# Nanobody replacements at the surface of holo-[acyl-carrier-protein] synthase

The target is holo-[acyl-carrier-protein] synthase from Leptospiraceae: MKIRVGNDLIENSRISEVYTKFGKKFLEKVFTEIEIDYCLGKKDPIPHLAARFCCKEAFIKAIDLPDGVALDFREIELTGNHFGKKYIKLTGKADFYFREQGFEEITVSITHTENYANAVILLYGKES

The starting binder is a 112-residue nanobody: EVQLVESGGGLVQAGGSLRLSCVASGIEIGLDAIAWYRQPPGNERDWVATIGLFTTYYADSVKGRFTVSRDNAKNTLYLQMNSLEPEDTATYYCWDDDHSIWGQGTLVTVSS

The predicted pose of the binder on its target:
Amino acid sequence: MKIRVGNDLIENSRISEVYTKFGKKFLEKVFTEIEIDYCLGKKDPIPHLAARFCCKEAFIKAIDLPDGVALDFREIELTGNHFGKKYIKLTGKADFYFREQGFEEITVSITHTENYANAVILLYGKES
Amino acid sequence: EVQLVESGGGLVQAGGSLRLSCVASGIEIGLDAIAWYRQPPGNERDWVATIGLFTTYYADSVKGRFTVSRDNAKNTLYLQMNSLEPEDTATYYCWDDDHSIWGQGTLVTVSS
Repeated sequence: MKIRVGNDLIENSRISEVYTKFGKKFLEKVFTEIEIDYCLGKKDPIPHLAARFCCKEAFIKAIDLPDGVALDFREIELTGNHFGKKYIKLTGKADFYFREQGFEEITVSITHTENYANAVILLYGKES
Repeated sequence: EVQLVESGGGLVQAGGSLRLSCVASGIEIGLDAIAWYRQPPGNERDWVATIGLFTTYYADSVKGRFTVSRDNAKNTLYLQMNSLEPEDTATYYCWDDDHSIWGQGTLVTVSS
């Protein structure tokens, strides 16, 4: 079994600062409509946005990207339609590299406190 | 309209330092993934570093010597180059991945 791990921790205030400065432009640049709708439905969106950002960074740390390749953060989506269970949906270059490297499944765990958000991602596939 | 303009290149002795600037106009770059590339004489462009929203990535050949920073108020990207070596001689370009735009380049020459 082939396994890769990615982990990201961010101060919620860093997300808050960028959101205050750029507003909707920031949201639409980094997050999908599903992520935006979910997070803005919360009393305080910031920790939830930060956790979703951590998912994107954790995936990028886990995957082996060629030098200079950047992914669109929206290609790495945290969603929860499966009876409330959180999972990662990949599109575009994120999905291409994931499959090209022989991965088949993603497991994700997120958490946040008042001040921090964290995500851990495991990528795994059969063999070799 | 939309431009990236590099400046700060020049002649410098090996072991010296230089700071390059990339000023954006016609677009706001504060949210963009922006990279520095360099093209040594007679060679292809090589990736040097990328600054994203919160994280900066460096090519192995420049780690510990080069630092990228962003000043959103000035809509400007910087490349601080320390401990320069003759192999760092190149034309340096900034690249905005989100807008698919290159700057015109600035020449850095490192003498022995």

The site is mostly helical. It offers hydrophobic side chains (I10, I15, V18, F22, F26, V30, F53, I60, F73), charged ones (R14, K21, K25, K29, E57) and the loop residues D67, G68, A70 and L71. The nanobody meets it with all three CDR loops and with framework residue W47.

Numbering is sequential along each chain, with no antibody scheme, and every replacement is made in the binder. All structures and binding effects here are computed, not measured.

## The CDR loops against the target's helices

Round 1 makes two replacements, G to V at position 30 and F to V at position 54. Binder G30 grazes target F22, while binder F54 sits among target I10, R14, I15, V18 and F53 and forms a backbone hydrogen bond to R14. The model suggests that the pair leaves affinity far lower than before. No reliable bound arrangement emerges. Shrinking F54 may underfill its pocket, and valine may restrict the loop at position 30, but this round cannot separate the two.

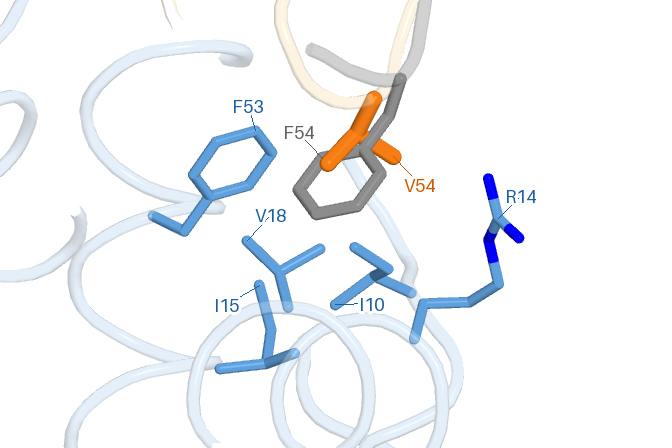
F to V at position 54 among target I10, R14, I15, V18 and F53, with the old side chain gray, the new one orange and the target's residues blue. Throughout, dashed lines are the polar contacts of just the one model drawn; some don't hold up in repeat predictions, and the text doesn't count them.

Round 2 tries D to N at position 32, where the aspartate forms a salt bridge with target K29. Once it is introduced, the nanobody is predicted to become a weaker binder. N32 still hydrogen-bonds to K29, but a neutral amide probably attracts the lysine less than a carboxylate does. Elsewhere, binder D97 gains a salt bridge with target K93, and binder Y57 loses its hydrogen bond to target E57.

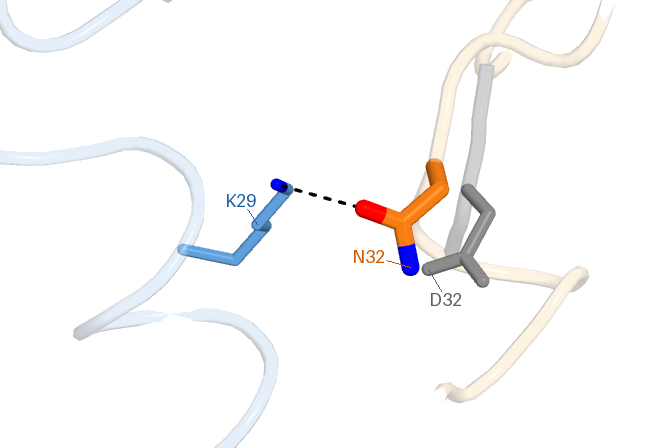
D to N at position 32, beside target K29.

Round 3 combines D to K at position 32, the partner of target K29, with F to H at position 54, in the pocket by target I10. The variant is predicted to bind much worse, and the model cannot place it with confidence. Both changes are plausible culprits: one sets a positive charge near a lysine, and the other brings a polar ring into hydrophobic surroundings.

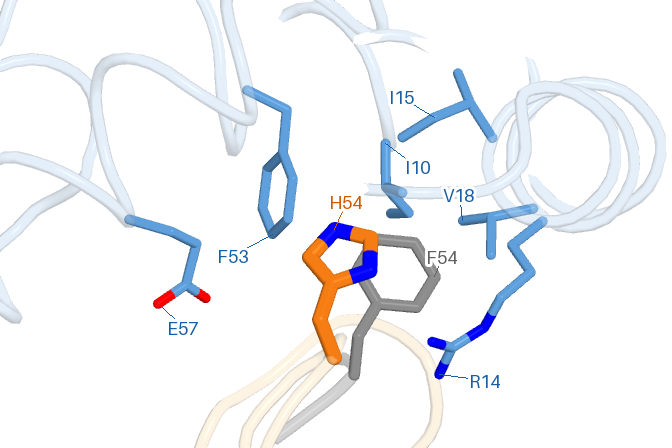
F to H at position 54, laid onto the earlier design's pose, with target I10, R14, I15, V18, F53 and E57.

Round 4 makes D to N at position 98 in CDR3, where the aspartate both rests against target K29 and pairs with its charge. The model suggests that this leaves affinity far lower, with no dependable docking. The amide is nearly the same size as the acid, so the charge seems to matter in this design.

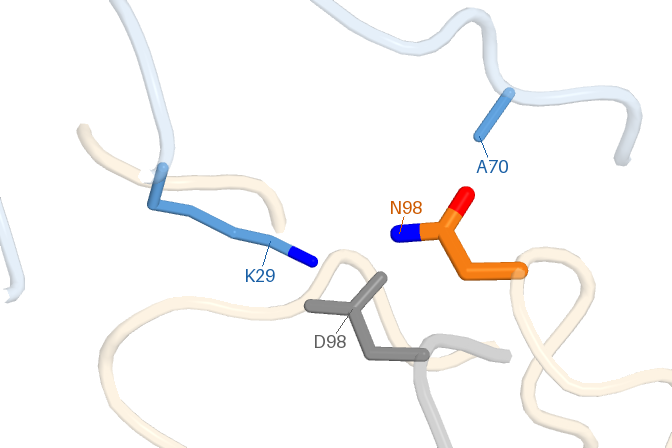
D to N at position 98, with target K29 and A70.

Round 5 tries L to K at position 31. The leucine lies against target F22, K25, F26 and K29. With lysine introduced, the nanobody is expected to become a much weaker binder, and its placement is uncertain. A positive charge likely suits neither the aromatic rings nor the flanking lysines.

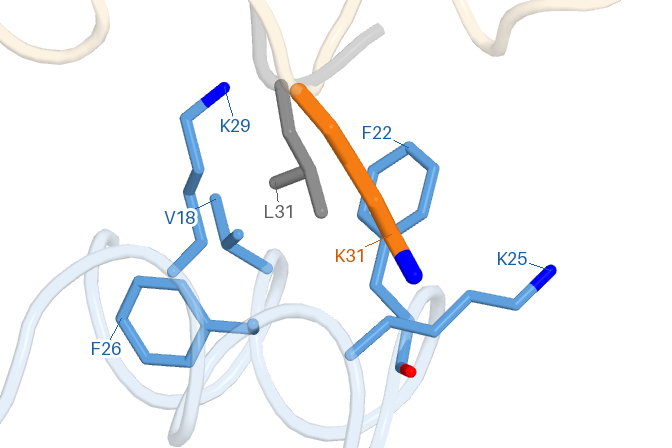
L to K at position 31, laid onto the earlier design's pose, with target V18, F22, K25, F26 and K29.

Round 6 pairs L to T at position 31, on that same patch, with L to D at position 53. Both leucines touch target F26. The variant binds far worse in the prediction and finds no convincing position on the target. Losing hydrophobic cover and bringing an acid toward aromatic rings could each contribute.

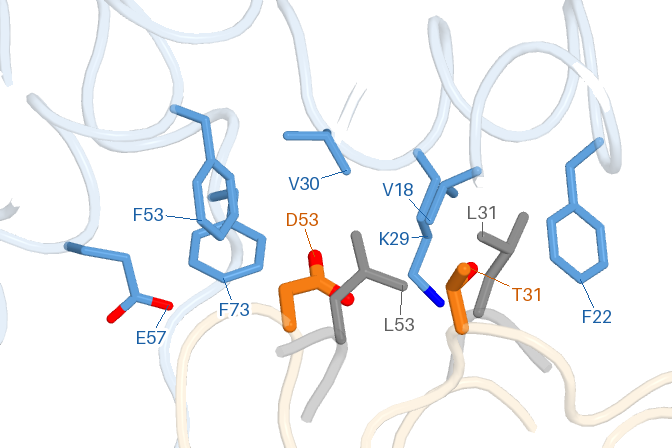
L to T at position 31 and L to D at position 53, laid onto the earlier design's pose, with target V18, F22, K29, V30, F53, E57 and F73.

## Around target A70, F26 and E57

Round 7 makes D to N at position 97, which only brushes target A70. The model suggests that this leaves affinity higher than before, and the variant becomes the best design so far. N97 brushes A70 just as lightly, so the contacts do not explain the gain. One possibility is that an acid without a steady partner is costly at the interface.

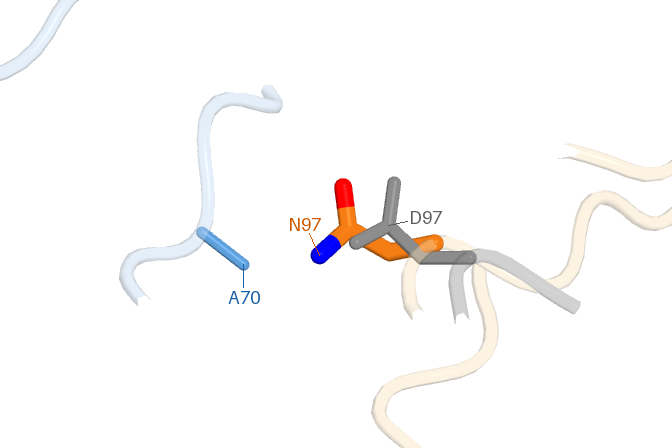
D to N at position 97, near target A70.

Round 8, with N97 carried forward, makes L to F at position 53 and T to S at position 55. The leucine touches target F26, and the threonine skims target E57. Once both are introduced, the nanobody is predicted to become a weaker binder. The new ring reaches target V18, F26, V30, F53 and F73, but S55 holds no lasting contact, and binder L31 leaves target K29. Broader contact at one position evidently does not guarantee a better fit overall.

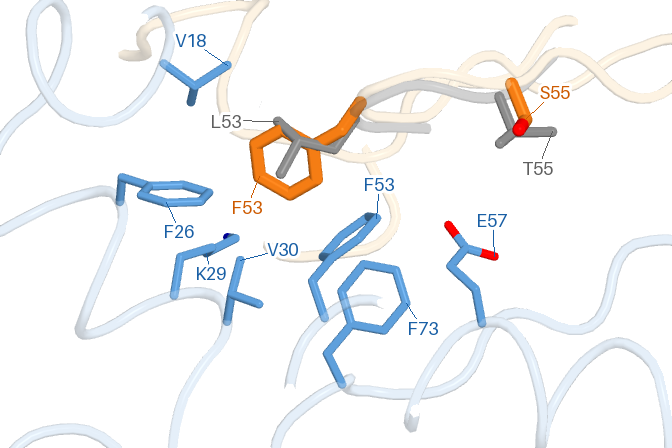
L to F at position 53 and T to S at position 55, with target V18, F26, K29, V30, F53, E57 and F73.

Round 9 revisits those neighbors of target F26 and E57, with L to V at position 53 and T to I at position 55. The variant is predicted to bind worse. V53 touches target V18 instead of F26, I55 leans on target E57, and binder F54 picks up target F26. The shorter valine may fill its space poorly, or the isoleucine may shield an acid without hydrogen-bonding to it.

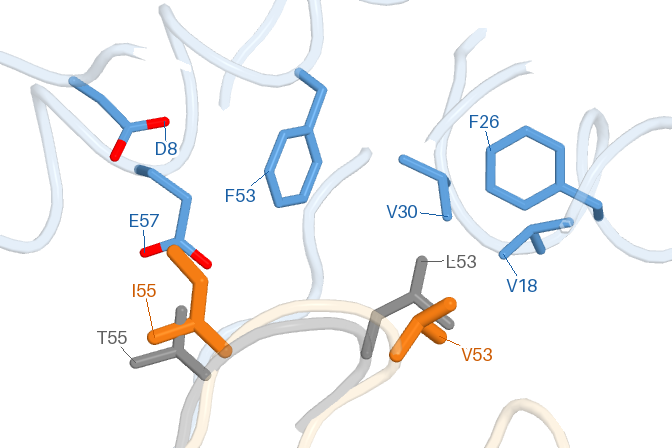
L to V at position 53 and T to I at position 55, with target D8, V18, F26, V30, F53 and E57.

## The hydrophobic pocket and the lysine edge

Round 10 tests F to V at position 54 alone, in the pocket of target I10, R14, I15, V18 and F53. The model suggests that this leaves affinity far lower. V54 keeps the backbone hydrogen bond and touches target I10, R14 and F53, but misses I15 and V18. Binder D98 also stops resting against target K29. Valine appears too short for the pocket, which could account for much of round 1.

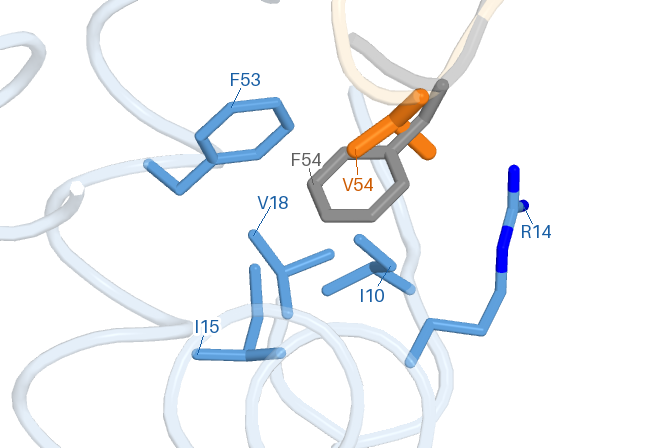
F to V at position 54, with target I10, R14, I15, V18 and F53.

Round 11 makes L to I at position 31, on the patch around target F22 and F26, and F to M at position 54, in the pocket. With both introduced, the modelled binder is neither tighter nor weaker, and neither replacement is kept. M54 preserves all the phenylalanine's contacts. I31 loses target F26, while binder L53 gains target V18. The pocket seems to need hydrophobic reach more than an aromatic ring.

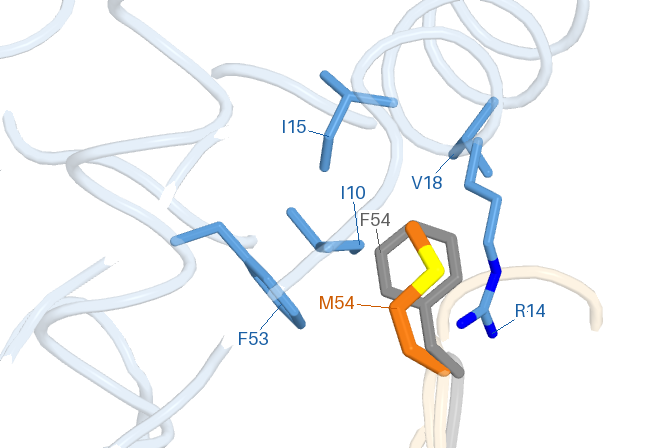
F to M at position 54, with target I10, R14, I15, V18 and F53.

Round 12 combines N to G at position 97, which brushes target A70, with D to H at position 98, which pairs with target K29. The variant is predicted to bind much worse. G97 has no persistent contact, H98 touches K29 without a salt bridge, and binder L31 slips off that lysine. The lost charge echoes round 4, though glycine could also loosen CDR3.

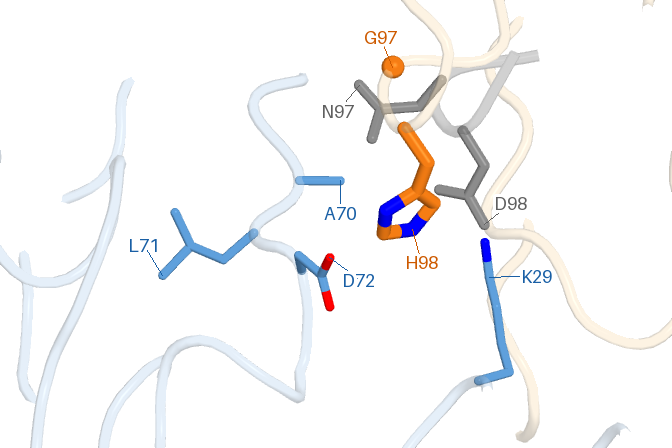
D to H at position 98 and N to G at position 97, with target K29, A70, L71 and D72.

Round 13 makes E to N at position 28 and G to R at position 30. The glutamate forms a salt bridge with target K25, and the glycine grazes target F22. The model suggests that the pair leaves affinity far lower, and it settles on no trustworthy complex. Removing an acid and adding a bulky base may both be unwelcome beside the target's lysines.

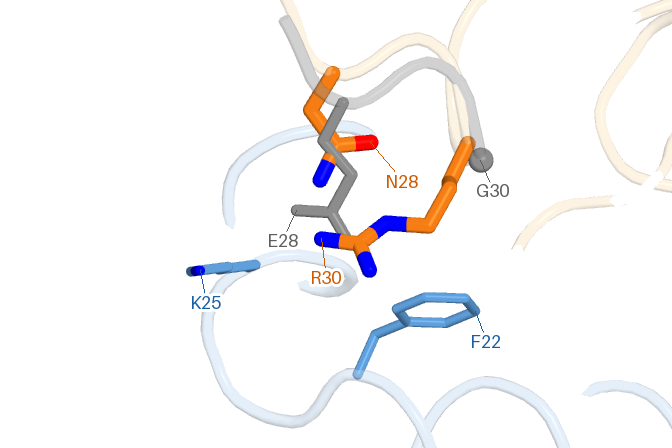
G to R at position 30 and E to N at position 28, with target F22 and K25.

Round 14 tries G to S at position 30, beside target F22, and F to P at position 54, in the pocket. Once they are introduced, the nanobody is expected to become a far weaker binder, with no reliable placement. Proline lacks reach and constrains the backbone, which may be explanation enough. The serine's own effect is unknown.

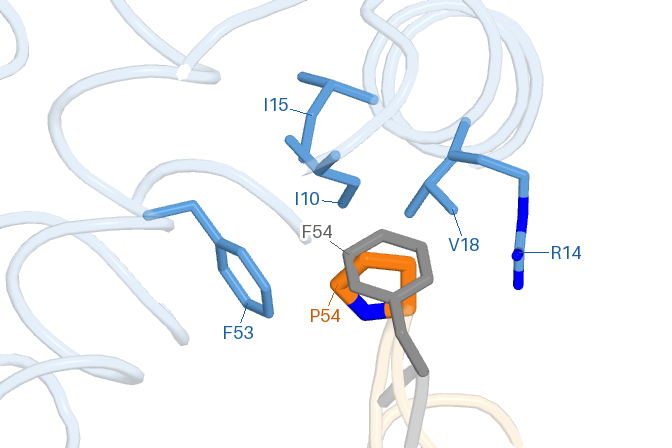
F to P at position 54, with target I10, R14, I15, V18 and F53.

Round 15 repeats D to N at position 32, the salt-bridge partner of target K29, now alongside N97. The variant is predicted to bind worse. N32 hardly reaches K29, binder L31 and D98 no longer rest against it, and binder F54 loses its hydrogen bond to target R14. Binder L53 does gain target F53. The same outcome in two backgrounds supports a role for the charge at position 32.

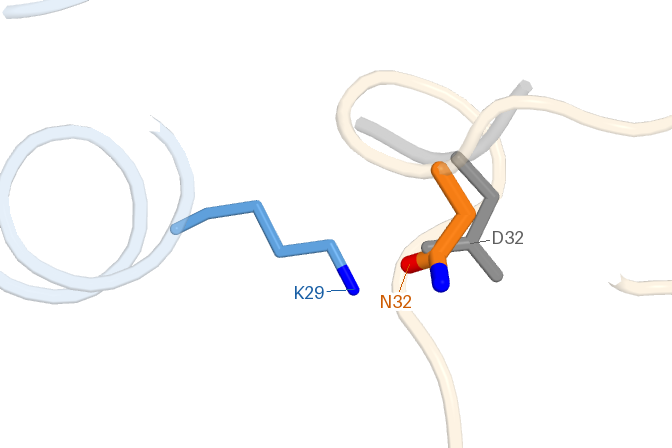
D to N at position 32, beside target K29.

## CDR2 and its flanking loops

Round 16 makes G to Q at position 52, which has no regular contact with the target, and T to S at position 55, which skims target E57. The model suggests that the pair leaves affinity higher, giving a new best design so far. Q52 hydrogen-bonds to the backbone of target L71 and lies against target F73, while S55 hydrogen-bonds to target E57. Binder L53 gains target F53 and binder Y57 gains target I60, though binder F54 loses its hydrogen bond to target R14.

The new polar contacts are a plausible source of the gain. Serine made no such bond in round 8, so its role may depend on its neighbors, and neither replacement can take sole credit.

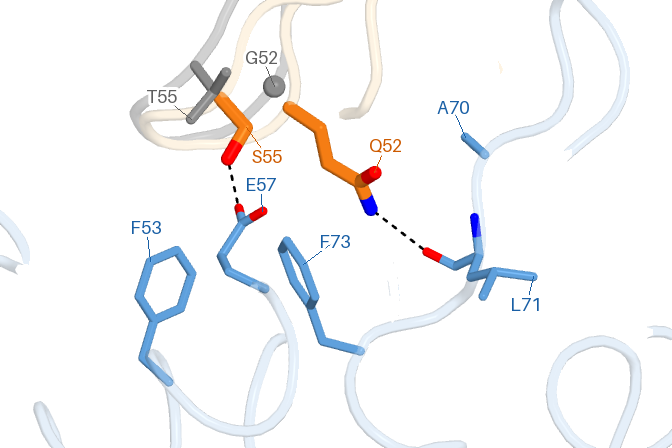
G to Q at position 52 and T to S at position 55, with target F53, E57, A70, L71 and F73.

Round 17 builds on Q52, S55 and N97, making S to I at position 55 and D to G at position 98. These remove a hydrogen bond to target E57 and a salt bridge with target K29. The nanobody is predicted to become neither a tighter nor a weaker binder, and the best design so far stands. I55 lies against target F53 and E57, while G98 keeps no stable contact. The D98 salt bridge is therefore not always essential in the model. The added hydrophobic contact may compensate, or the altered CDR2 may make the design less dependent on it.

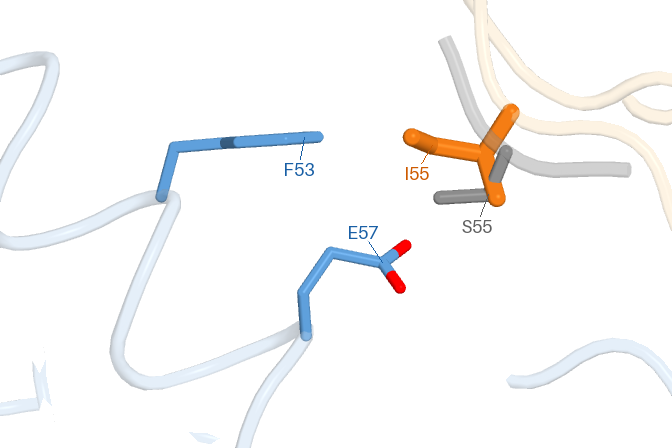
S to I at position 55, with target F53 and E57.

Round 18 combines L to S at position 31, against target F22, K25, F26 and K29, with D to R at position 98, paired with K29. The variant is predicted to bind far worse. S31 touches only K29, and R98 comes close to target R74, another positive charge. Lost hydrophobic cover and repulsion probably both count.

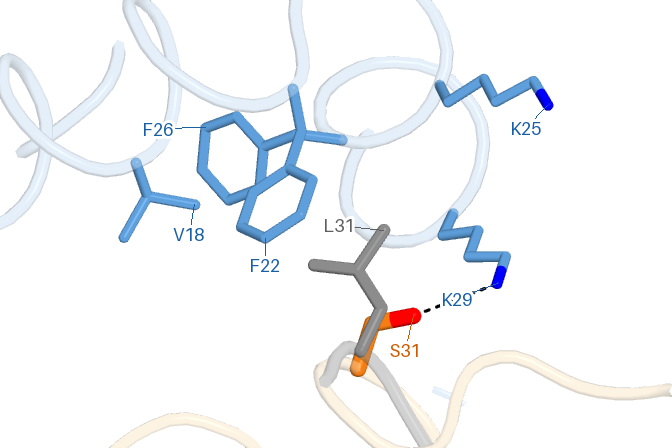
L to S at position 31, with target V18, F22, K25, F26 and K29.

Round 19 makes I to V at position 29, which has no consistent contact with the target, and L to F at position 53, which now touches target F26, F53 and F73. The model suggests that the pair leaves affinity higher, and both are kept. V29 stays off the target, while binder F53 meets target V30, F53 and F73. Binder F54 loses target I15, and binder Y57 loses target E57 and I60.

The contacts alone do not explain the gain. Phenylalanine was also part of the weaker variant in round 8, so it may fit better beside Q52, or V29 may help indirectly by shaping CDR1.

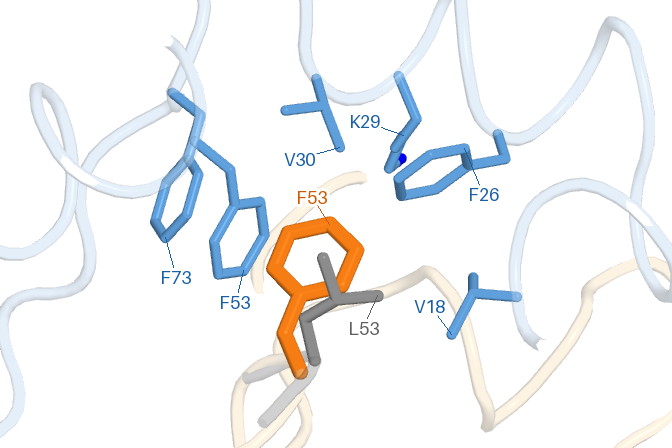
L to F at position 53, with target V18, F26, K29, V30, F53 and F73.

## The whole interface

The best design overall comes from round 19 and carries V29, Q52, F53, S55 and N97: EVQLVESGGGLVQAGGSLRLSCVASGIEVGLDAIAWYRQPPGNERDWVATIQFFSTYYADSVKGRFTVSRDNAKNTLYLQMNSLEPEDTATYYCWDNDHSIWGQGTLVTVSS

It is predicted to bind far better than the starting nanobody, with a confidently modelled interface. Outside the CDRs, binder W47 rests on target D67 and G68, and binder N72 touches target K21.

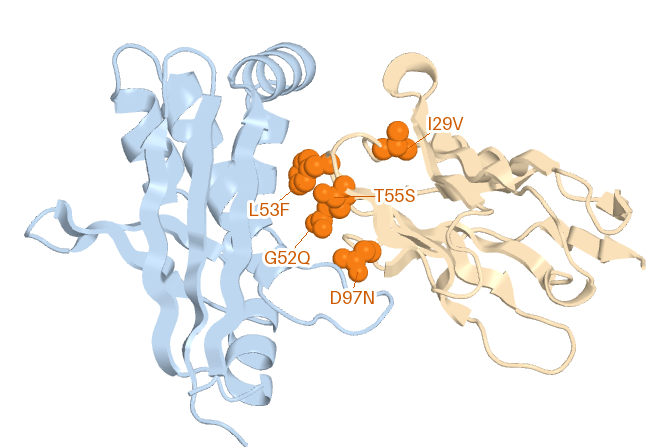
The whole final complex, with the target pale blue, the binder pale orange and the side chains that differ from the start as orange spheres.

The predictions favor a hydrophobic center on the binder. Position 54 needs a long nonpolar side chain, F or perhaps M, for the pocket of target I10, R14, V18 and F53. Position 31 needs L or perhaps I against target F22 and its neighbors. At position 53, F suits target V30, F53 and F73, though it is favored only in the design that also has Q52 and V29.

Around that center, the predictions favor acids facing the target's lysines: D32 and, less strictly, D98 for K29, and probably E28 for K25. They favor Q52 and S55 together, hydrogen-bonding to the target's L71 backbone and E57, and neutral N over D at position 97.

They argue against short or polar side chains at positions 31 and 54, and against positive charges near target K25, K29 and R74. G30 is safest left alone, although it is never tested in isolation.